User: How can a nanobody grip a largely helical surface where charged and polar side chains sit among greasy ones? My target is a putative quinol monooxygenase from Litorimonas.

Target: MFMIIGQMTMAKEAMGSYAEDVQSLINDVVKEDGCEYYSLTVQDEEAGLISVTEIWSDEDALNVHLKQPWVQAFNEKYMSHLKSHSLKIYDGDYVRDF

Starting nanobody: QVQLVESGGGLVQSGDSLRLSCTASGRTDSIYIMGWYRQAPGKRRELVADISITGRTDYADSVKGRFTISRDNTKDTVYLQMNSLKPEDTAVYYCNAYSVSSLLFYWGKGTQVTVSS

Expert: It has to cover nonpolar surface while giving partners to the polar groups it takes out of water. Every structure and binding effect described here is computed, not measured. Numbering is sequential along each chain and follows no antibody scheme.

In the starting model, the binder's CDR2 supplies polar partners: S52 and T54 hydrogen-bond to target E59, R56 forms a salt bridge with target D60, and D50 and D58 pair with target K67. Y32 in CDR1 also reaches target E59, while CDR3 lies across target L66, N75 and their neighbours.

User: Would you expect Y32→F + Y98→V + L104→M to help the binder engage the target?

Expert: No, it should hinder engagement severely. Originally, binder Y32 hydrogen-bonds to target E59 and rests against L62, L66 and I89. In CDR3, Y98 covers target L66, and L104 meets target N75, E76 and M79. The variant cannot be placed reliably, so its contacts are unknown. Losing a hydroxyl at 32 and a ring at 98 could both matter, but this step cannot separate the replacements.

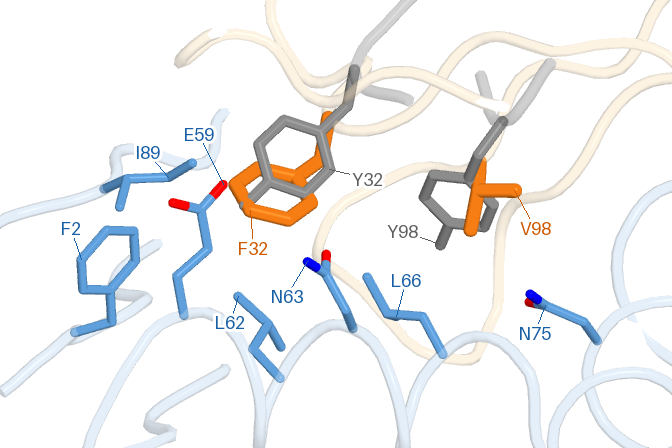
Y32→F and Y98→V, with old side chains in gray, new ones in orange, and target residues including E59, L66 and I89 in blue. These views use one predicted model apiece and draw its polar contacts as dashes; a bond that most other predictions lack is treated as absent in the text.

User: How does Y32→K + D58→Q + L104→N alter the interaction?

Expert: The predicted interaction is greatly diminished, again with no trustworthy placement. The binder gives up the ring against target L66, a charge paired with target K67, and a nonpolar side chain beside target M79. Any of these losses might contribute.

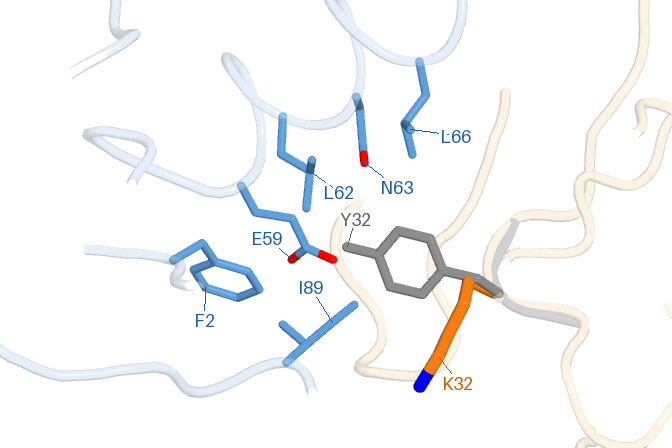
Y32→K, with the variant laid onto the earlier design's pose, near target E59, L62, L66 and I89.

User: Should I33→L + D58→E + S101→R bind worse than the best design so far?

Expert: No, it should bind about the same. In CDR1, L33 settles against target N63, which I33 only grazes. Binder E58 keeps the salt bridge to target K67, and R101 in CDR3 keeps a backbone hydrogen bond to target H85. Packing is lost between binder Y32 and target L62, and between binder R56 and target D60, so small gains and losses may cancel.

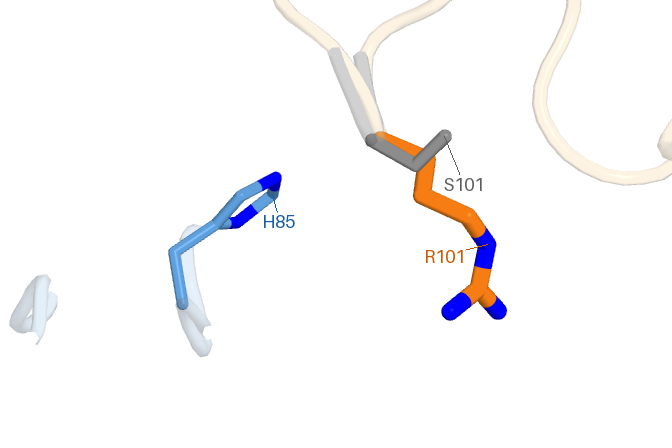
S101→R beside target H85.

User: Is R56→Y predicted to strengthen or weaken binding?

Expert: Neither; predicted binding stays about the same. Tyrosine lies against target E59 and D60 as arginine does, with a hydrogen bond to D60 in place of the salt bridge. This suggests that the positive charge is dispensable when a neutral donor fills in. The starting nanobody remains the best design so far.

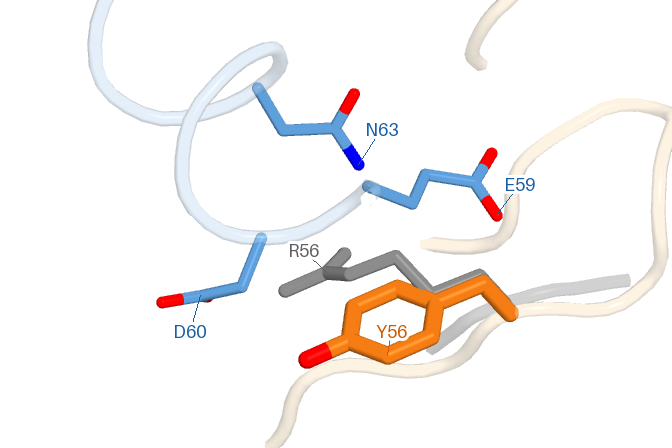
R56→Y with target E59, D60 and N63.

User: I need a binder at least as good as that one. Does L103→F clear the bar?

Expert: Yes, and it is predicted to surpass it. At this CDR3 position, leucine touches target N75 and makes a backbone hydrogen bond to it. Phenylalanine keeps both interactions and also reaches target M8, L82, H85 and L87. The larger, flat ring probably fills a mostly hydrophobic recess that leucine leaves open. F103 is carried forward.

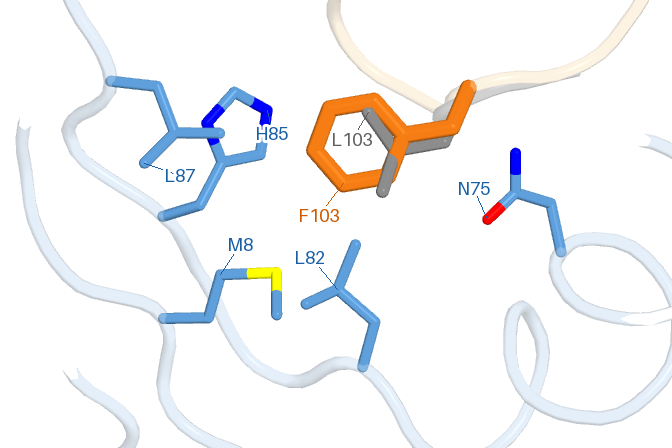
L103→F among target M8, N75, L82, H85 and L87.

User: In which direction does Y32→N shift affinity?

Expert: Downward; predicted affinity drops. Tyrosine hydrogen-bonds to target E59 and leans on L66, whereas asparagine only brushes target N63. It is polar but seems too short to do either job. Binder R56 gains a salt bridge to target E59, which apparently does not compensate.

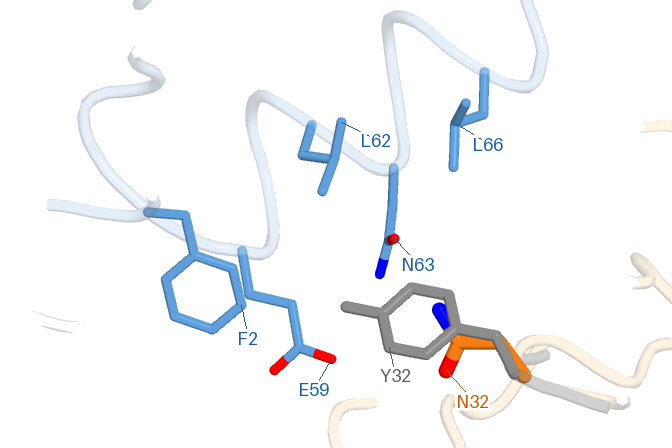
Y32→N near target E59, N63 and L66.

User: Would you expect Y98→H to help engagement?

Expert: No, it is expected to hinder it badly. Both rings rest on target L66, and binder S101 even gains packing against target H85, so the contacts do not explain so large a loss. Histidine is smaller and more polar, and may be a poorer cover for a leucine.

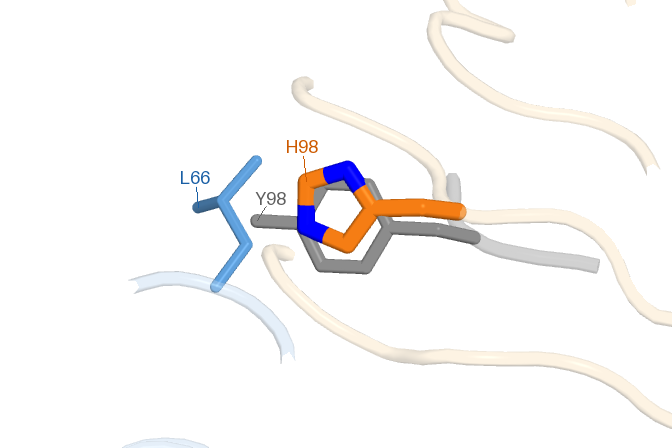
Y98→H beside target L66.

User: What does L104→F do to the interaction?

Expert: The modelled interaction is diminished. Leucine fits against target N75, E76 and M79, while phenylalanine keeps E76 and M79 but loses N75. Binder I33 also loses its packing against target N63. A rigid ring may suit this helical surface less well than a branched chain does, so L104 stays.

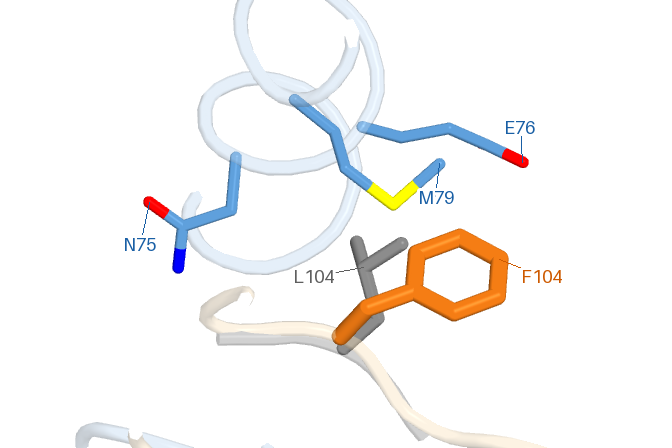
L104→F with target N75, E76 and M79.

User: Should V100→T bind worse than the best design so far?

Expert: No, it is predicted to bind better. This CDR3 residue makes a backbone hydrogen bond to target H85 either way, so the contacts leave the gain unexplained. Threonine keeps valine's branched shape but trades a methyl for a hydroxyl, which might suit the solvent or the loop's conformation. T100 joins F103 in the best design so far.

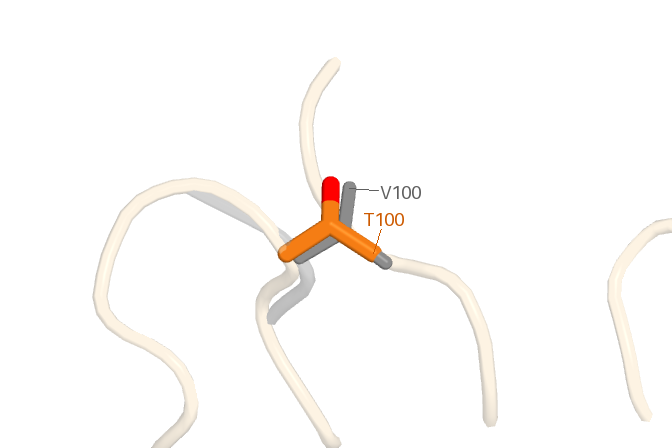
V100→T, with no target residue close enough to be drawn.

User: Does Y32→L strengthen or weaken predicted binding?

Expert: It is predicted to weaken it. Leucine retains contact with target I89, but loses tyrosine's hydrogen bond to E59 and its packing against L66. Together with the asparagine result, this suggests that the position needs reach, nonpolar surface and a polar tip in one side chain.

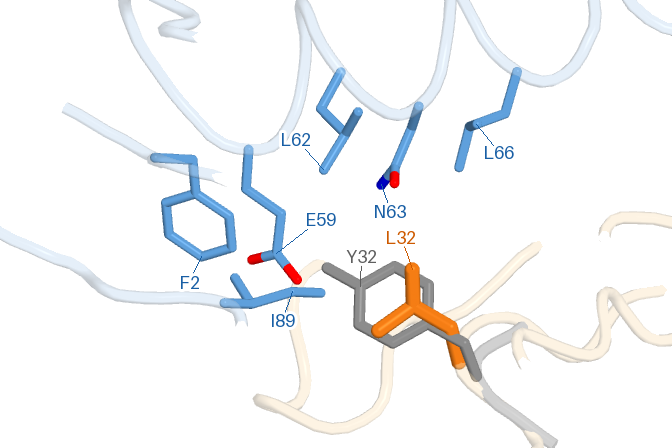
Y32→L near target E59, L66 and I89.

User: Is S102→T at least as good as the best design so far?

Expert: Yes, it matches it in the predictions. Serine at this CDR3 position has no consistent contact with the target, and threonine only skims target M79. The extra methyl seems to bury too little to matter, and it is not kept.

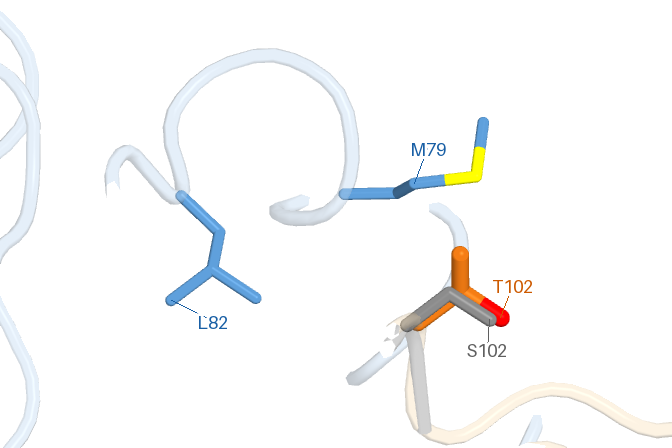
S102→T near target M79 and L82.

User: Which way does S101→D move affinity?

Expert: Neither way; computed affinity is about unchanged. Serine here sits at the fringe of target L82 and H85, while aspartate makes a backbone hydrogen bond to H85. Such a bond needs no particular side chain, which may be why arginine is also tolerated in the earlier combination. The design keeps S101.

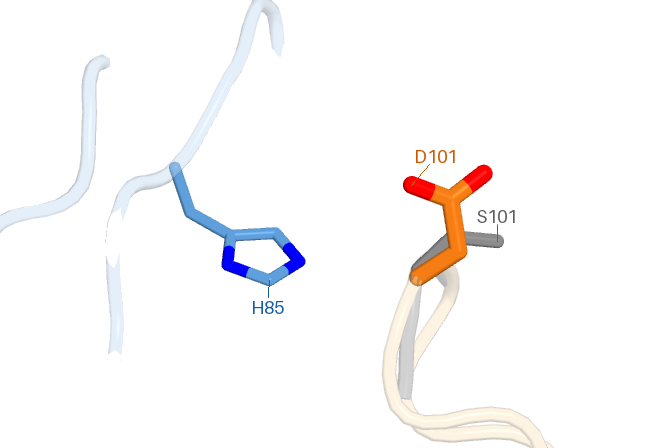
S101→D beside target H85.

User: Would Y32→L + R56→H + S101→D help the binder engage?

Expert: No, it is expected to hinder engagement. Binder L32 again holds only target I89, giving up E59 and L66. Binder H56 stays against target E59 and D60, exchanges the D60 salt bridge for a hydrogen bond, and loses N63, though it also removes a positive charge near target K67. Binder D101, like serine, only grazes target L82 and H85. Since Y32→L hurts by itself, it is the likeliest cause.

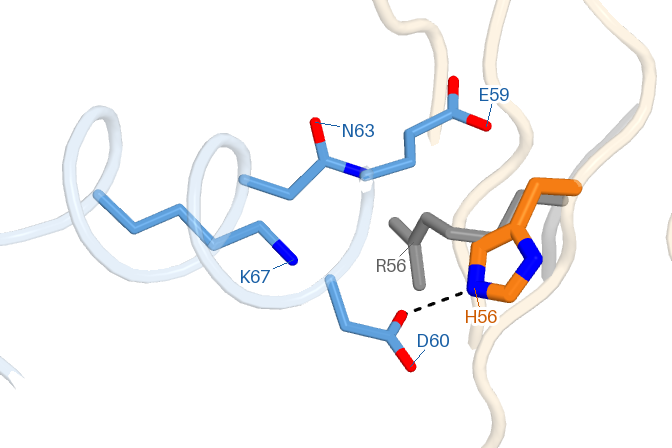
R56→H with target E59, D60, N63 and K67.

User: How does T100→S alter the interaction?

Expert: It leaves the predicted interaction essentially unaltered. The backbone hydrogen bond to target H85 persists, and binder S101 gains one to the same residue. Serine matches threonine and threonine beats valine, which suggests that the hydroxyl matters more than the branching. T100 stays.

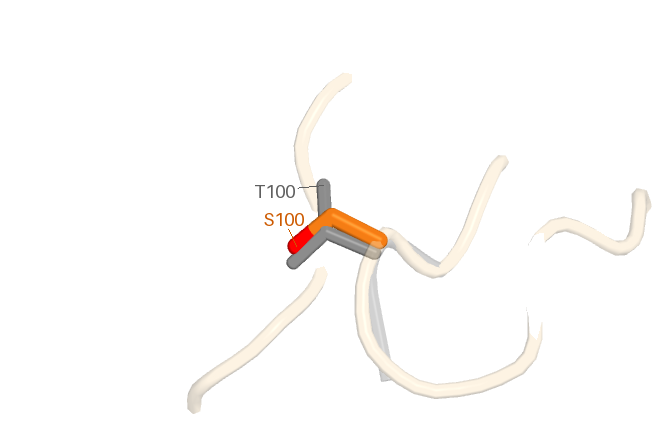
T100→S, with no target residue near enough to be shown.

User: Should F103→I bind worse than the best design so far?

Expert: Yes, it is predicted to bind far worse. Isoleucine keeps the packing and backbone hydrogen bond at target N75 but loses M8, L82, H85 and L87. It behaves much like the original leucine, supporting the inference that hydrophobicity alone is insufficient without the ring's reach.

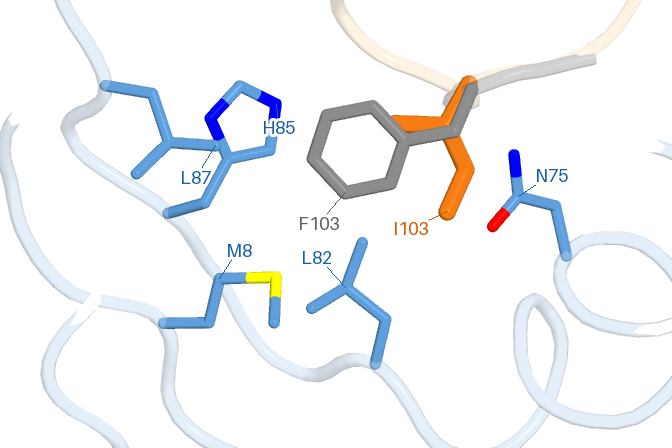
F103→I among target M8, N75, L82, H85 and L87.

User: Is I33→L + D58→Y + S102→T predicted to strengthen or weaken binding?

Expert: It is predicted to strengthen it. The replaced residues show little change in contacts: L33 meets target N63 as I33 does, Y58 only brushes target K67, as D58 does by this stage, and position 102 still has no stable partner. Elsewhere, binder Y32 gains a hydrogen bond to target N63, and framework L47 comes against target K67. The benefit may therefore be indirect, and no single replacement can take the credit. All three are carried forward.

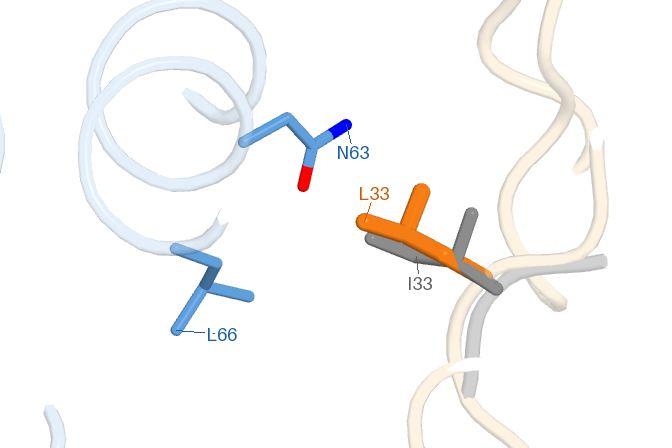
I33→L near target N63 and L66.

User: Which design is best overall?

Expert: The one carrying I33→L + D58→Y + V100→T + S102→T + L103→F. It is predicted to bind far better than the start, and its interface is modelled with confidence.

Final nanobody: QVQLVESGGGLVQSGDSLRLSCTASGRTDSIYLMGWYRQAPGKRRELVADISITGRTYYADSVKGRFTISRDNTKDTVYLQMNSLKPEDTAVYYCNAYSTSTFLFYWGKGTQVTVSS

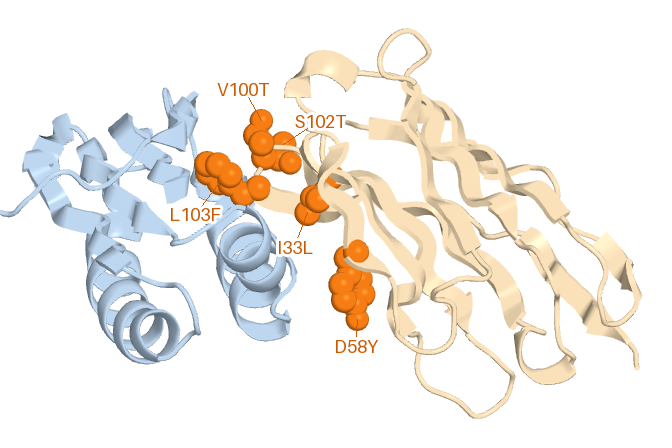
The whole final complex, with the target in pale blue, the binder in pale orange, and side chains that differ from the start as orange spheres.

User: What does this target want from a binder?

Expert: The predictions favor well-placed aromatic rings: binder F103 reaching target M8, L82, H85 and L87, Y98 over target L66, and Y32 against L66 while hydrogen-bonding to target E59 and N63. Beside them, they prefer leucine at binder position 104 and a small hydroxyl-bearing residue at 100, and they favor L33, Y58 and T102 as a set.

Binder D50 pairs with target K67, S52 and T54 bond to target E59, and F105 covers target L66, K67 and Q72, although no step tests these positions. There appears to be latitude at binder position 101, and at 56, where tyrosine can stand in for arginine.

The predictions argue against shortening Y32 to asparagine or leucine, putting histidine at 98, or using leucine or isoleucine at 103. They also caution against adding rings indiscriminately: phenylalanine improves modelled binding at 103, where it reaches new surface, but weakens it next door at 104.